The target was the archaeal nitrogen regulatory protein P-II.

Target sequence: MKRIEAIIPTERLIAVNEALKKVGVGGVTVIDSKGRGAGKREAIAGARGTMYYVPEFHARTTLITVVDDSKVDDVINAIVGAASTGSPGDGKIFITNVEDIVDIGSKKRGQGAL

Starting minibinder: RTALEVFAESFRRFVEEAMKMEDREEAYLLLRTFVNIYRSAYGFTAEEAREVLEEVRRLLPGNKELDRLIEELQ

Predicted starting complex, target first:
């Protein structure tokens, strides 16, 4: 089993969510997050005529799912296909091994807890 | 460009994508999530966020999920 953690631009959340549904992904946890991306600073005029510099700050969303090893490539491809523009701010996917899972509600373990 | 203008443009495009979804409750939840993430990221007040949401509603009328979100905005 693999844990897939995808950090994506928030604007791509619907496209990624829809792509994951098409590959049959159950259970996705969305974690709200902030990130600083590559890009130019923008100046913002303040209410009193003061100029401010907004840091390069792009909203990011973290999606977490745990899938069987046989689904990992399909899930990665779905996320990349939905989120990628070919630019530096597109995000990252982290993949880690999951030794065991326990469903708290059913008390099932391992594959049956997915 | 102002942070509100960035939010407005990004949210309008997001609403257009949500309008294509079949599950209307899921569409609402994703719109709410988007607004909450942007408010957290930029520190918008409820009034600032409402201004943007109402502007988007004028551009994309008839979206019940957006209407619901505007009414619930705090």
């Amino acid at each position: 089993m693999k844990r897939i953690e995808a950090i994506i631009p928030t604007e791509r959340l619907i496209a990624v969510n829809e792509a994951l549904k098409k590959v049959g992904v159950g259970g996705v946890t969305v974690i709200d997050s902030k990130g600083r991306g590559a890009g130019k600073r923008e100046a913002i005029a303040g209410a009193r005529g003061t100029m401010y510099y907004v840091p390069e700050f792009h909203a990011r969303t973290t999606l977490i799912t745990v899938v069987d090893d046989s689904k990992v490539d399909d899930v990665i491809n779905a996320i990349v296909g939905a989120a990628s523009t070919g630019s530096p701010g597109d995000g990252k996917i982290f993949i880690t091994n999951v030794e065991d899972i326990v469903d708290i509600g059913s008390k099932k373990r391992g594959q049956g807890a997915l | 460009r102002t942070a509100l203008e960035v939010f407005a443009e990004s949210f309008r495009r997001f609403v257009e994508e949500a309008m294509k979804m079949e599950d209307r409750e899921e569409a609402y939840l994703l719109l709410r999530t988007f607004v909450n993430i942007y408010r957290s990221a930029y520190g918008f007040t409820a009034e600032e966020a409402r201004e943007v949401l109402e502007e988007v509603r004028r551009l994309l009328p008839g979206n019940k999920e957006l209407d619901r979100l505007i009414e619930e905005l705090q």

All structures and binding outcomes here came from computational prediction, not from measurement.

## Design 1

Binder Ala3, which grazed target Ile44, was mutated to Lys, and Glu26 to Met. Glu26 had hydrogen-bonded to target Asn17 and formed a salt bridge with Lys21, though near the like-charged Glu18. Predicted binding was down against the starting design, which remained the template (the best design so far). Lys3 found no stable partner and Met26 only brushed Asn17, so the lost polar bonds were a likely cause.

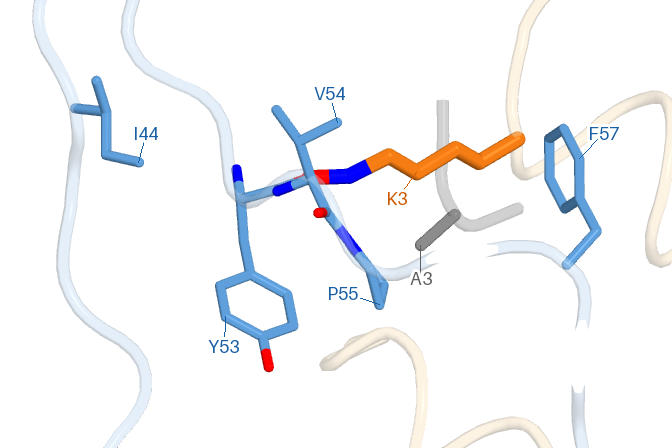
Ala3 to Lys near target Ile44 and Tyr53, with the old side chain gray, the new one orange and target residues blue. The close-ups each come from a single predicted structure, whose polar contacts are dashed; only those that persist from model to model count as bonds in the text.

## Design 2

Binder Glu17, which packed against target Ile14, was mutated to Leu, and Thr33, which skimmed target Leu13 and Val30, to Pro. The variant was expected to bind far less avidly than the template. No reliable pose emerged. Proline lacks a backbone NH and may have distorted the second helix.

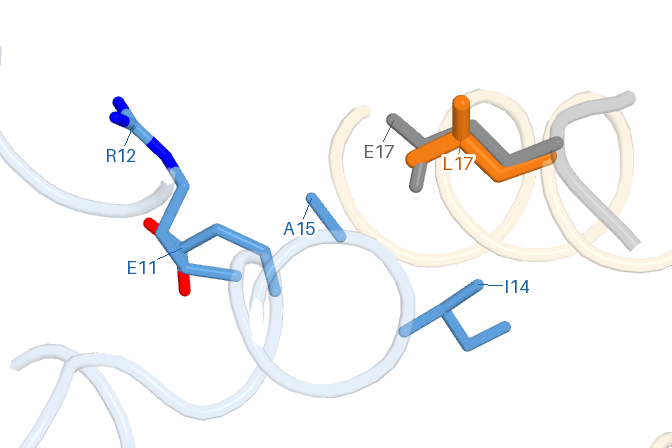
Glu17 to Leu beside target Glu11 and Ile14.

## Design 3

Binder Phe34, lying against target Thr10 and Glu11, was mutated to Met, and Tyr42, just touching target Val54, to Asp. The modelled hold on the target loosened sharply, and the binder could not be placed with confidence. Removing both aromatic rings probably cost too much packing surface.

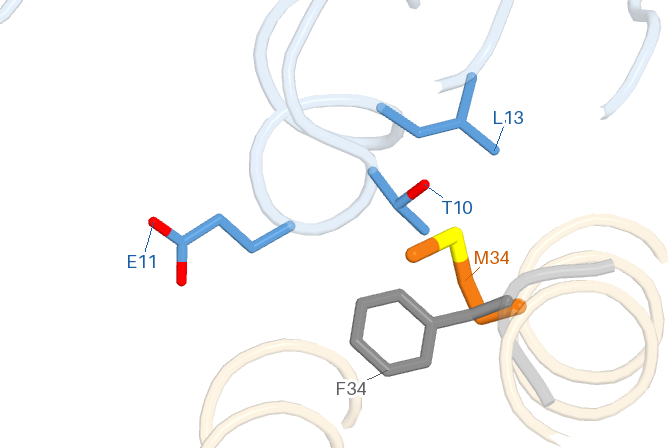
Phe34 to Met beside target Thr10, Glu11 and Leu13.

## Design 4

Binder Tyr38 was mutated to Phe and Tyr42 to Trp. Tyr38 had packed against target Thr10 and Ala59 and hydrogen-bonded to Glu11, while Tyr42 had grazed Val54. Predicted affinity stayed about level, and the template was kept. Phe38 packed against all three former partners, and Trp42 against Val54 and Pro55. The hydroxyl's bond was perhaps dispensable, or offset by the added packing.

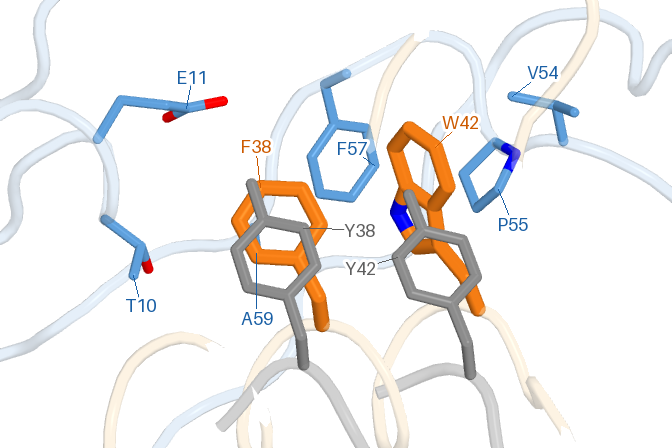
Tyr38 to Phe and Tyr42 to Trp near target Thr10, Glu11, Val54, Pro55 and Ala59.

## Design 5

Binder Leu30, resting on target Leu13 and Ile14, was mutated to Phe, and Thr33, at the edge of target Leu13 and Val30, to Ile. Carrying both, the binder was improved in predicted binding and became the template. Phe30 extended its contacts to Asn17, and Ile33 packed against Val30. More nonpolar bulk likely covered this hydrophobic patch better, although neither mutation was tested alone.

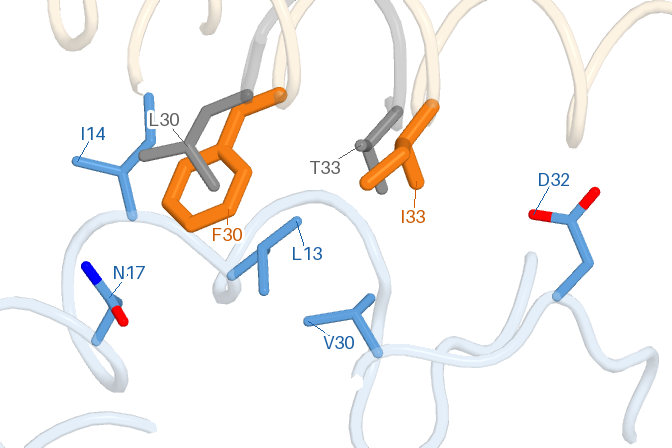
Leu30 to Phe and Thr33 to Ile against target Leu13, Ile14, Asn17 and Val30.

## Design 6

Binder Ser40, hydrogen-bonded to target Lys34, was mutated to Glu, and Ala49, with no stable target contact, to Val. Computed binding was essentially unaffected, and neither was carried forward. Glu40 packed against Lys34 without a salt bridge, and Val49 stayed off the interface. New packing by binder Ile37 and Tyr38 may have balanced the lost hydrogen bonds.

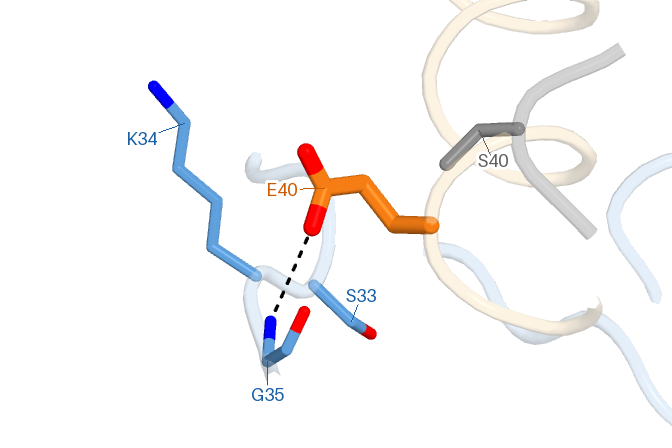
Ser40 to Glu beside target Ser33, Lys34 and Gly35.

## Design 7

Binder Glu17, against target Ile14, was mutated to Gln, and Ala41, barely reaching target Lys34, to Arg. Predicted binding was flat, so the template stood. Gln17 kept Ile14 and added a hydrogen bond to the Glu11 backbone. Arg41 packed against Ala59 while binder Ile37 lost that contact, suggesting an exchange with little net gain.

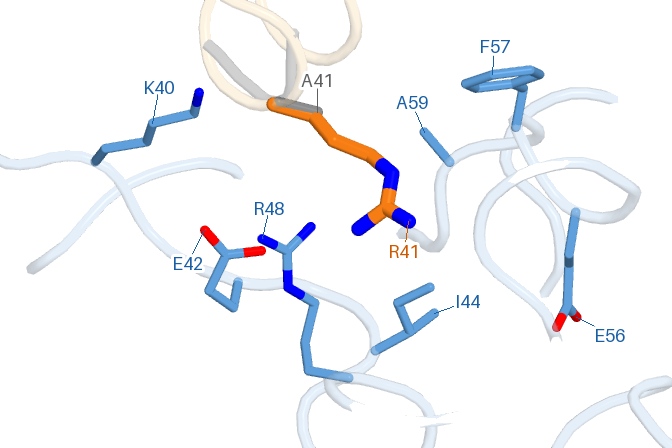
Ala41 to Arg near target Phe57 and Ala59, with the old binder overlaid on the new pose.

## Design 8

Binder Phe30, covering target Leu13, Ile14 and Asn17, was mutated to Gln, and Ser40, bonded to target Lys34, to Asp. The variant was predicted to bind much less avidly than the template and had no dependable pose. A polar amide probably suited the hydrophobic patch poorly, and Asp is also a weak helix former.

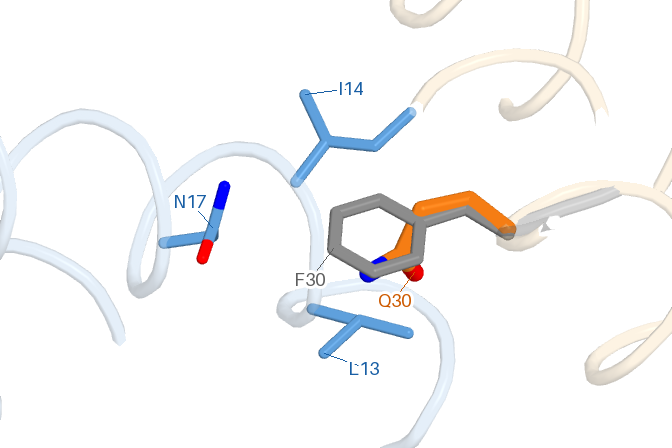
Phe30 to Gln near target Leu13, Ile14 and Asn17, with the variant overlaid on the earlier pose.

## Design 9

Binder Phe14, packed against target Glu11, Leu13 and Ile14, was mutated to Tyr, and Ala41, at the fringe of target Lys34, to Gly. The predicted hold loosened greatly, leaving the pose uncertain. The added hydroxyl may have fitted badly against nonpolar side chains, or glycine may have destabilized the helix.

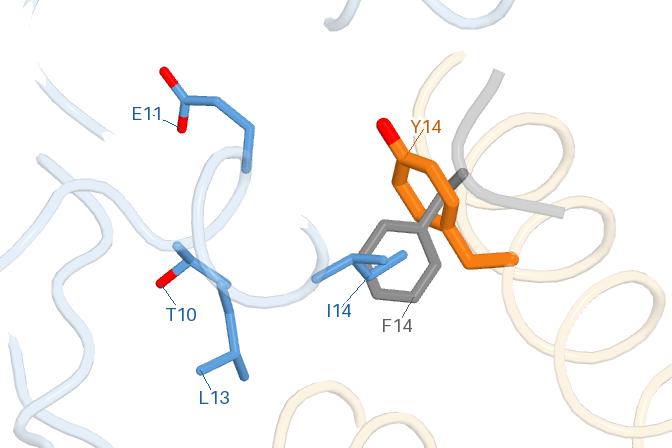
Phe14 to Tyr beside target Glu11, Leu13 and Ile14.

## Design 10

Binder Phe14, on target Glu11, Leu13 and Ile14, was mutated to Met, and Ile37, on target Asp32 and Ala59, to Ser. Predicted affinity was diminished, and the pair was dropped. Met14 no longer reached Leu13, while Ser37 hydrogen-bonded to Asp32. Binder Ile33 moved from Val30 to Leu13. Thinner coverage of the hydrophobic patch was a plausible cause.

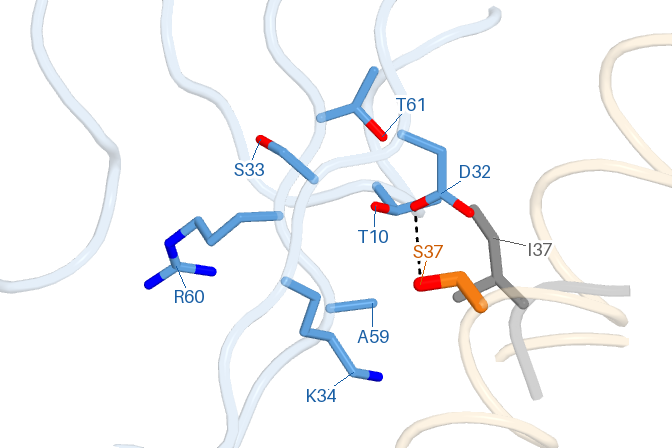
Ile37 to Ser among target Thr10, Asp32 and Ala59.

## Design 11

Binder Ile37, on target Asp32 and Ala59, was mutated to Ser, and Phe44, a loop residue without stable target contact, to Leu. This binder was improved in modelled binding and became the template. Ser37 hydrogen-bonded to Thr10 and the Arg60 backbone, binder Ile33 gained Leu13, and Ala41 settled against Ala59. A small hydroxyl seemed to suit this polar site with Phe14 intact, though Leu44, still off the interface, could have helped indirectly.

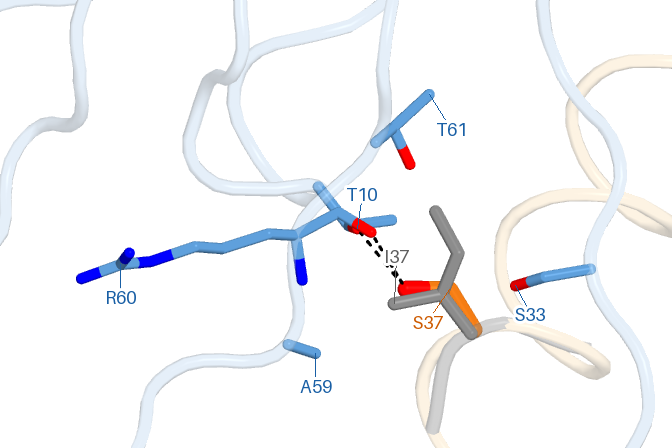
Ile37 to Ser near target Thr10 and Arg60, with the old binder overlaid on the new pose.

## Design 12

Binder Arg1, which shared a backbone hydrogen bond with target Tyr53, was mutated to Met, and Ala41, against target Ala59, to Ser. Predicted binding suffered relative to the template. The pose shifted: Met1 bonded to the Ala45 backbone, Ser41 only grazed Ala59 and nearby residues, and binder Ser37 traded Thr10 for Asp32 and Lys34. A polar group at 41 may have disturbed a close nonpolar fit.

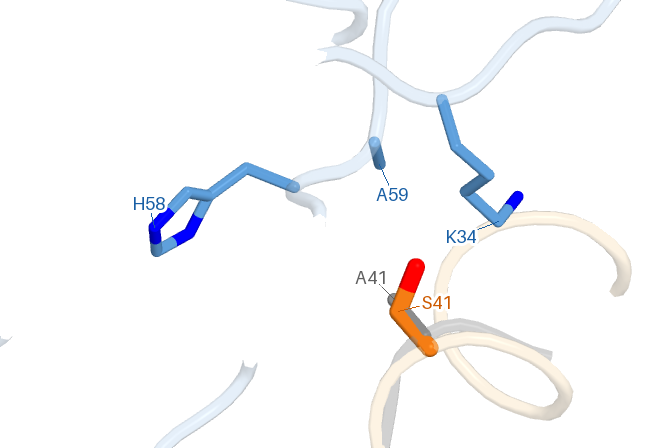
Ala41 to Ser near target Lys34, His58 and Ala59, with the old binder overlaid on the new pose.

## Design 13

Binder Phe34, on target Thr10 and Glu11, was mutated to Leu, and Asn36, hydrogen-bonded to target Asp32 and packed against Lys34, to Glu. Computed binding was far down against the template. In a shifted pose, Leu34 kept only Thr10, Glu36 hardly touched Asp32, and binder Ser37 lost its bond to Arg60. Reduced packing and an acid facing an acid could both have contributed.

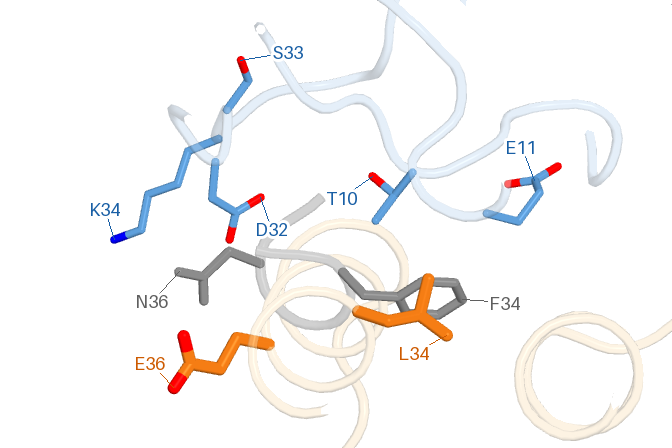
Phe34 to Leu and Asn36 to Glu near target Thr10, Glu11, Asp32 and Lys34.

## Design 14

Binder Phe34, on target Thr10 and Glu11, was mutated to Arg, and Ala41, on target Ala59, to Asn. The variant was expected to bind far less avidly than the template, and no credible pose was found. Although Arg can pair with glutamate, losing the ring, as in Designs 3 and 13, probably mattered more; Asn41 may have added to the cost.

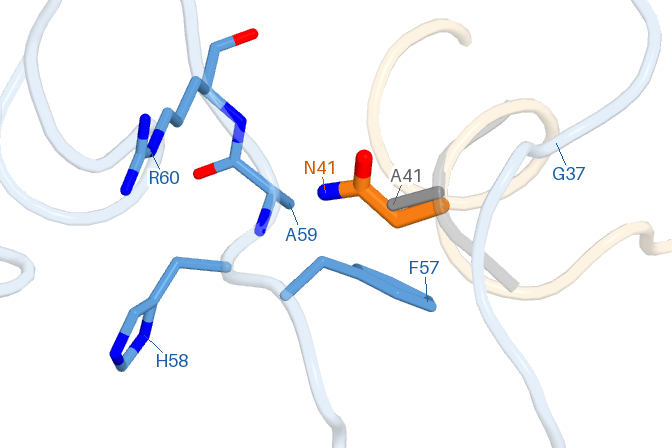
Ala41 to Asn near target His58 and Ala59, with the variant overlaid on the earlier pose.

## Design 15

Binder Asn36, contacting target Asp32 and Lys34, was mutated to Glu, and Ala41, contacting target Ala59, to Ser. The modelled hold loosened, and the template stayed. The pose shifted, with Ser41 still against Ala59 and Glu36 close to Asp32. Replacing a hydrogen bond with charge repulsion was the likelier explanation.

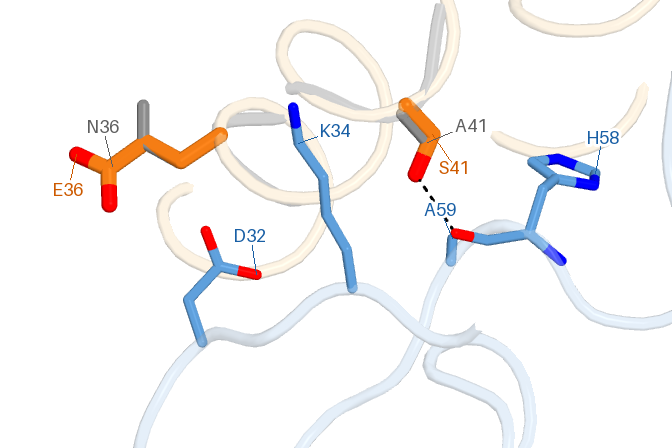
Ala41 to Ser and Asn36 to Glu near target Asp32 and Ala59, with the old binder overlaid on the new pose.

## Design 16

Binder Ser40, by then only brushing target Ser33 and Arg36, was mutated to Glu, and Val56, without stable target contact, to Ile. Predicted affinity improved, making this the template. Glu40 hydrogen-bonded to Ser33, and binder Asn36 gained bonds and packing there too, while Ile56 stayed off the interface. Unlike in Design 6, Glu40 had no Ser40 hydrogen bonds to displace, which may explain the difference, though Ile56 could also have contributed.

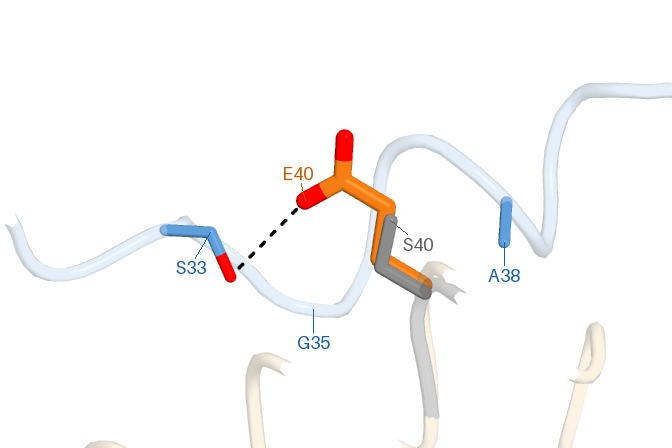
Ser40 to Glu near target Ser33, with the old binder overlaid on the new pose.

## Design 17

Binder Phe14, on target Glu11, Leu13 and Ile14, was mutated to Tyr, and Phe30, on target Leu13, Ile14 and Asn17, to Trp. The binder was greatly impaired in predicted binding relative to the template. Tyr14 lost Leu13 and Trp30 reached Val30, while the pose shifted and binder Arg32, Ile33 and Asn36 lost interactions with Asp32. The larger side chains may have levered the binder out of position.

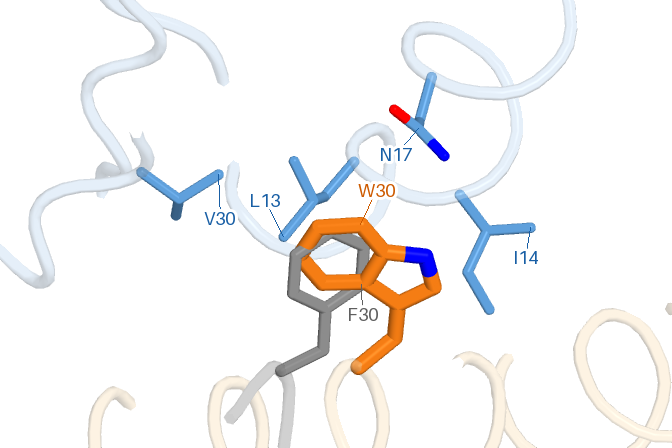
Phe30 to Trp against target Leu13, Ile14, Asn17 and Val30.

## Overall best design

Design 16 was the best, with a confidently modelled interface and predicted binding far above the start. It carried Leu30 to Phe, Thr33 to Ile, Ile37 to Ser, Ser40 to Glu, Phe44 to Leu and Val56 to Ile.

Final sequence: RTALEVFAESFRRFVEEAMKMEDREEAYLFLRIFVNSYREAYGLTAEEAREVLEEIRRLLPGNKELDRLIEELQ

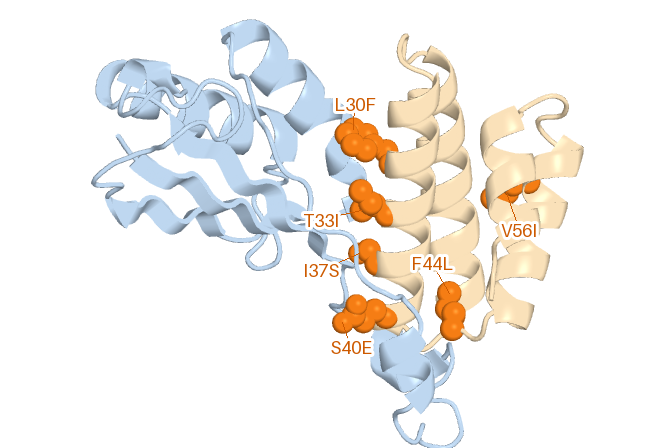
The final complex, with the target pale blue, the binder pale orange and side chains that differ from the start as orange spheres.

## What the predictions favored

Mutations came in pairs, so single-position preferences were inferred. The predictions favored covering target Leu13, Ile14 and Val30 with binder Phe14, Phe30 and Ile33, and laying aromatic rings at 34 and 38 against target Thr10 and Glu11.

Around this core they favored matched polar partners: binder Glu26 for target Asn17 and Lys21, Arg32 and Asn36 for Asp32, Ser37 for Thr10 and the Arg60 backbone, and Glu40 for Ser33. Ala suited position 41, opposite target Ala59, although Arg was tolerated on an earlier template.

The binder changes to avoid, going by predicted binding, were replacing Phe14 or Phe34, Gln or Trp at 30, Met at 26, Pro at 33, an acid at 36 facing target Asp32, and Gly, Ser or Asn at 41.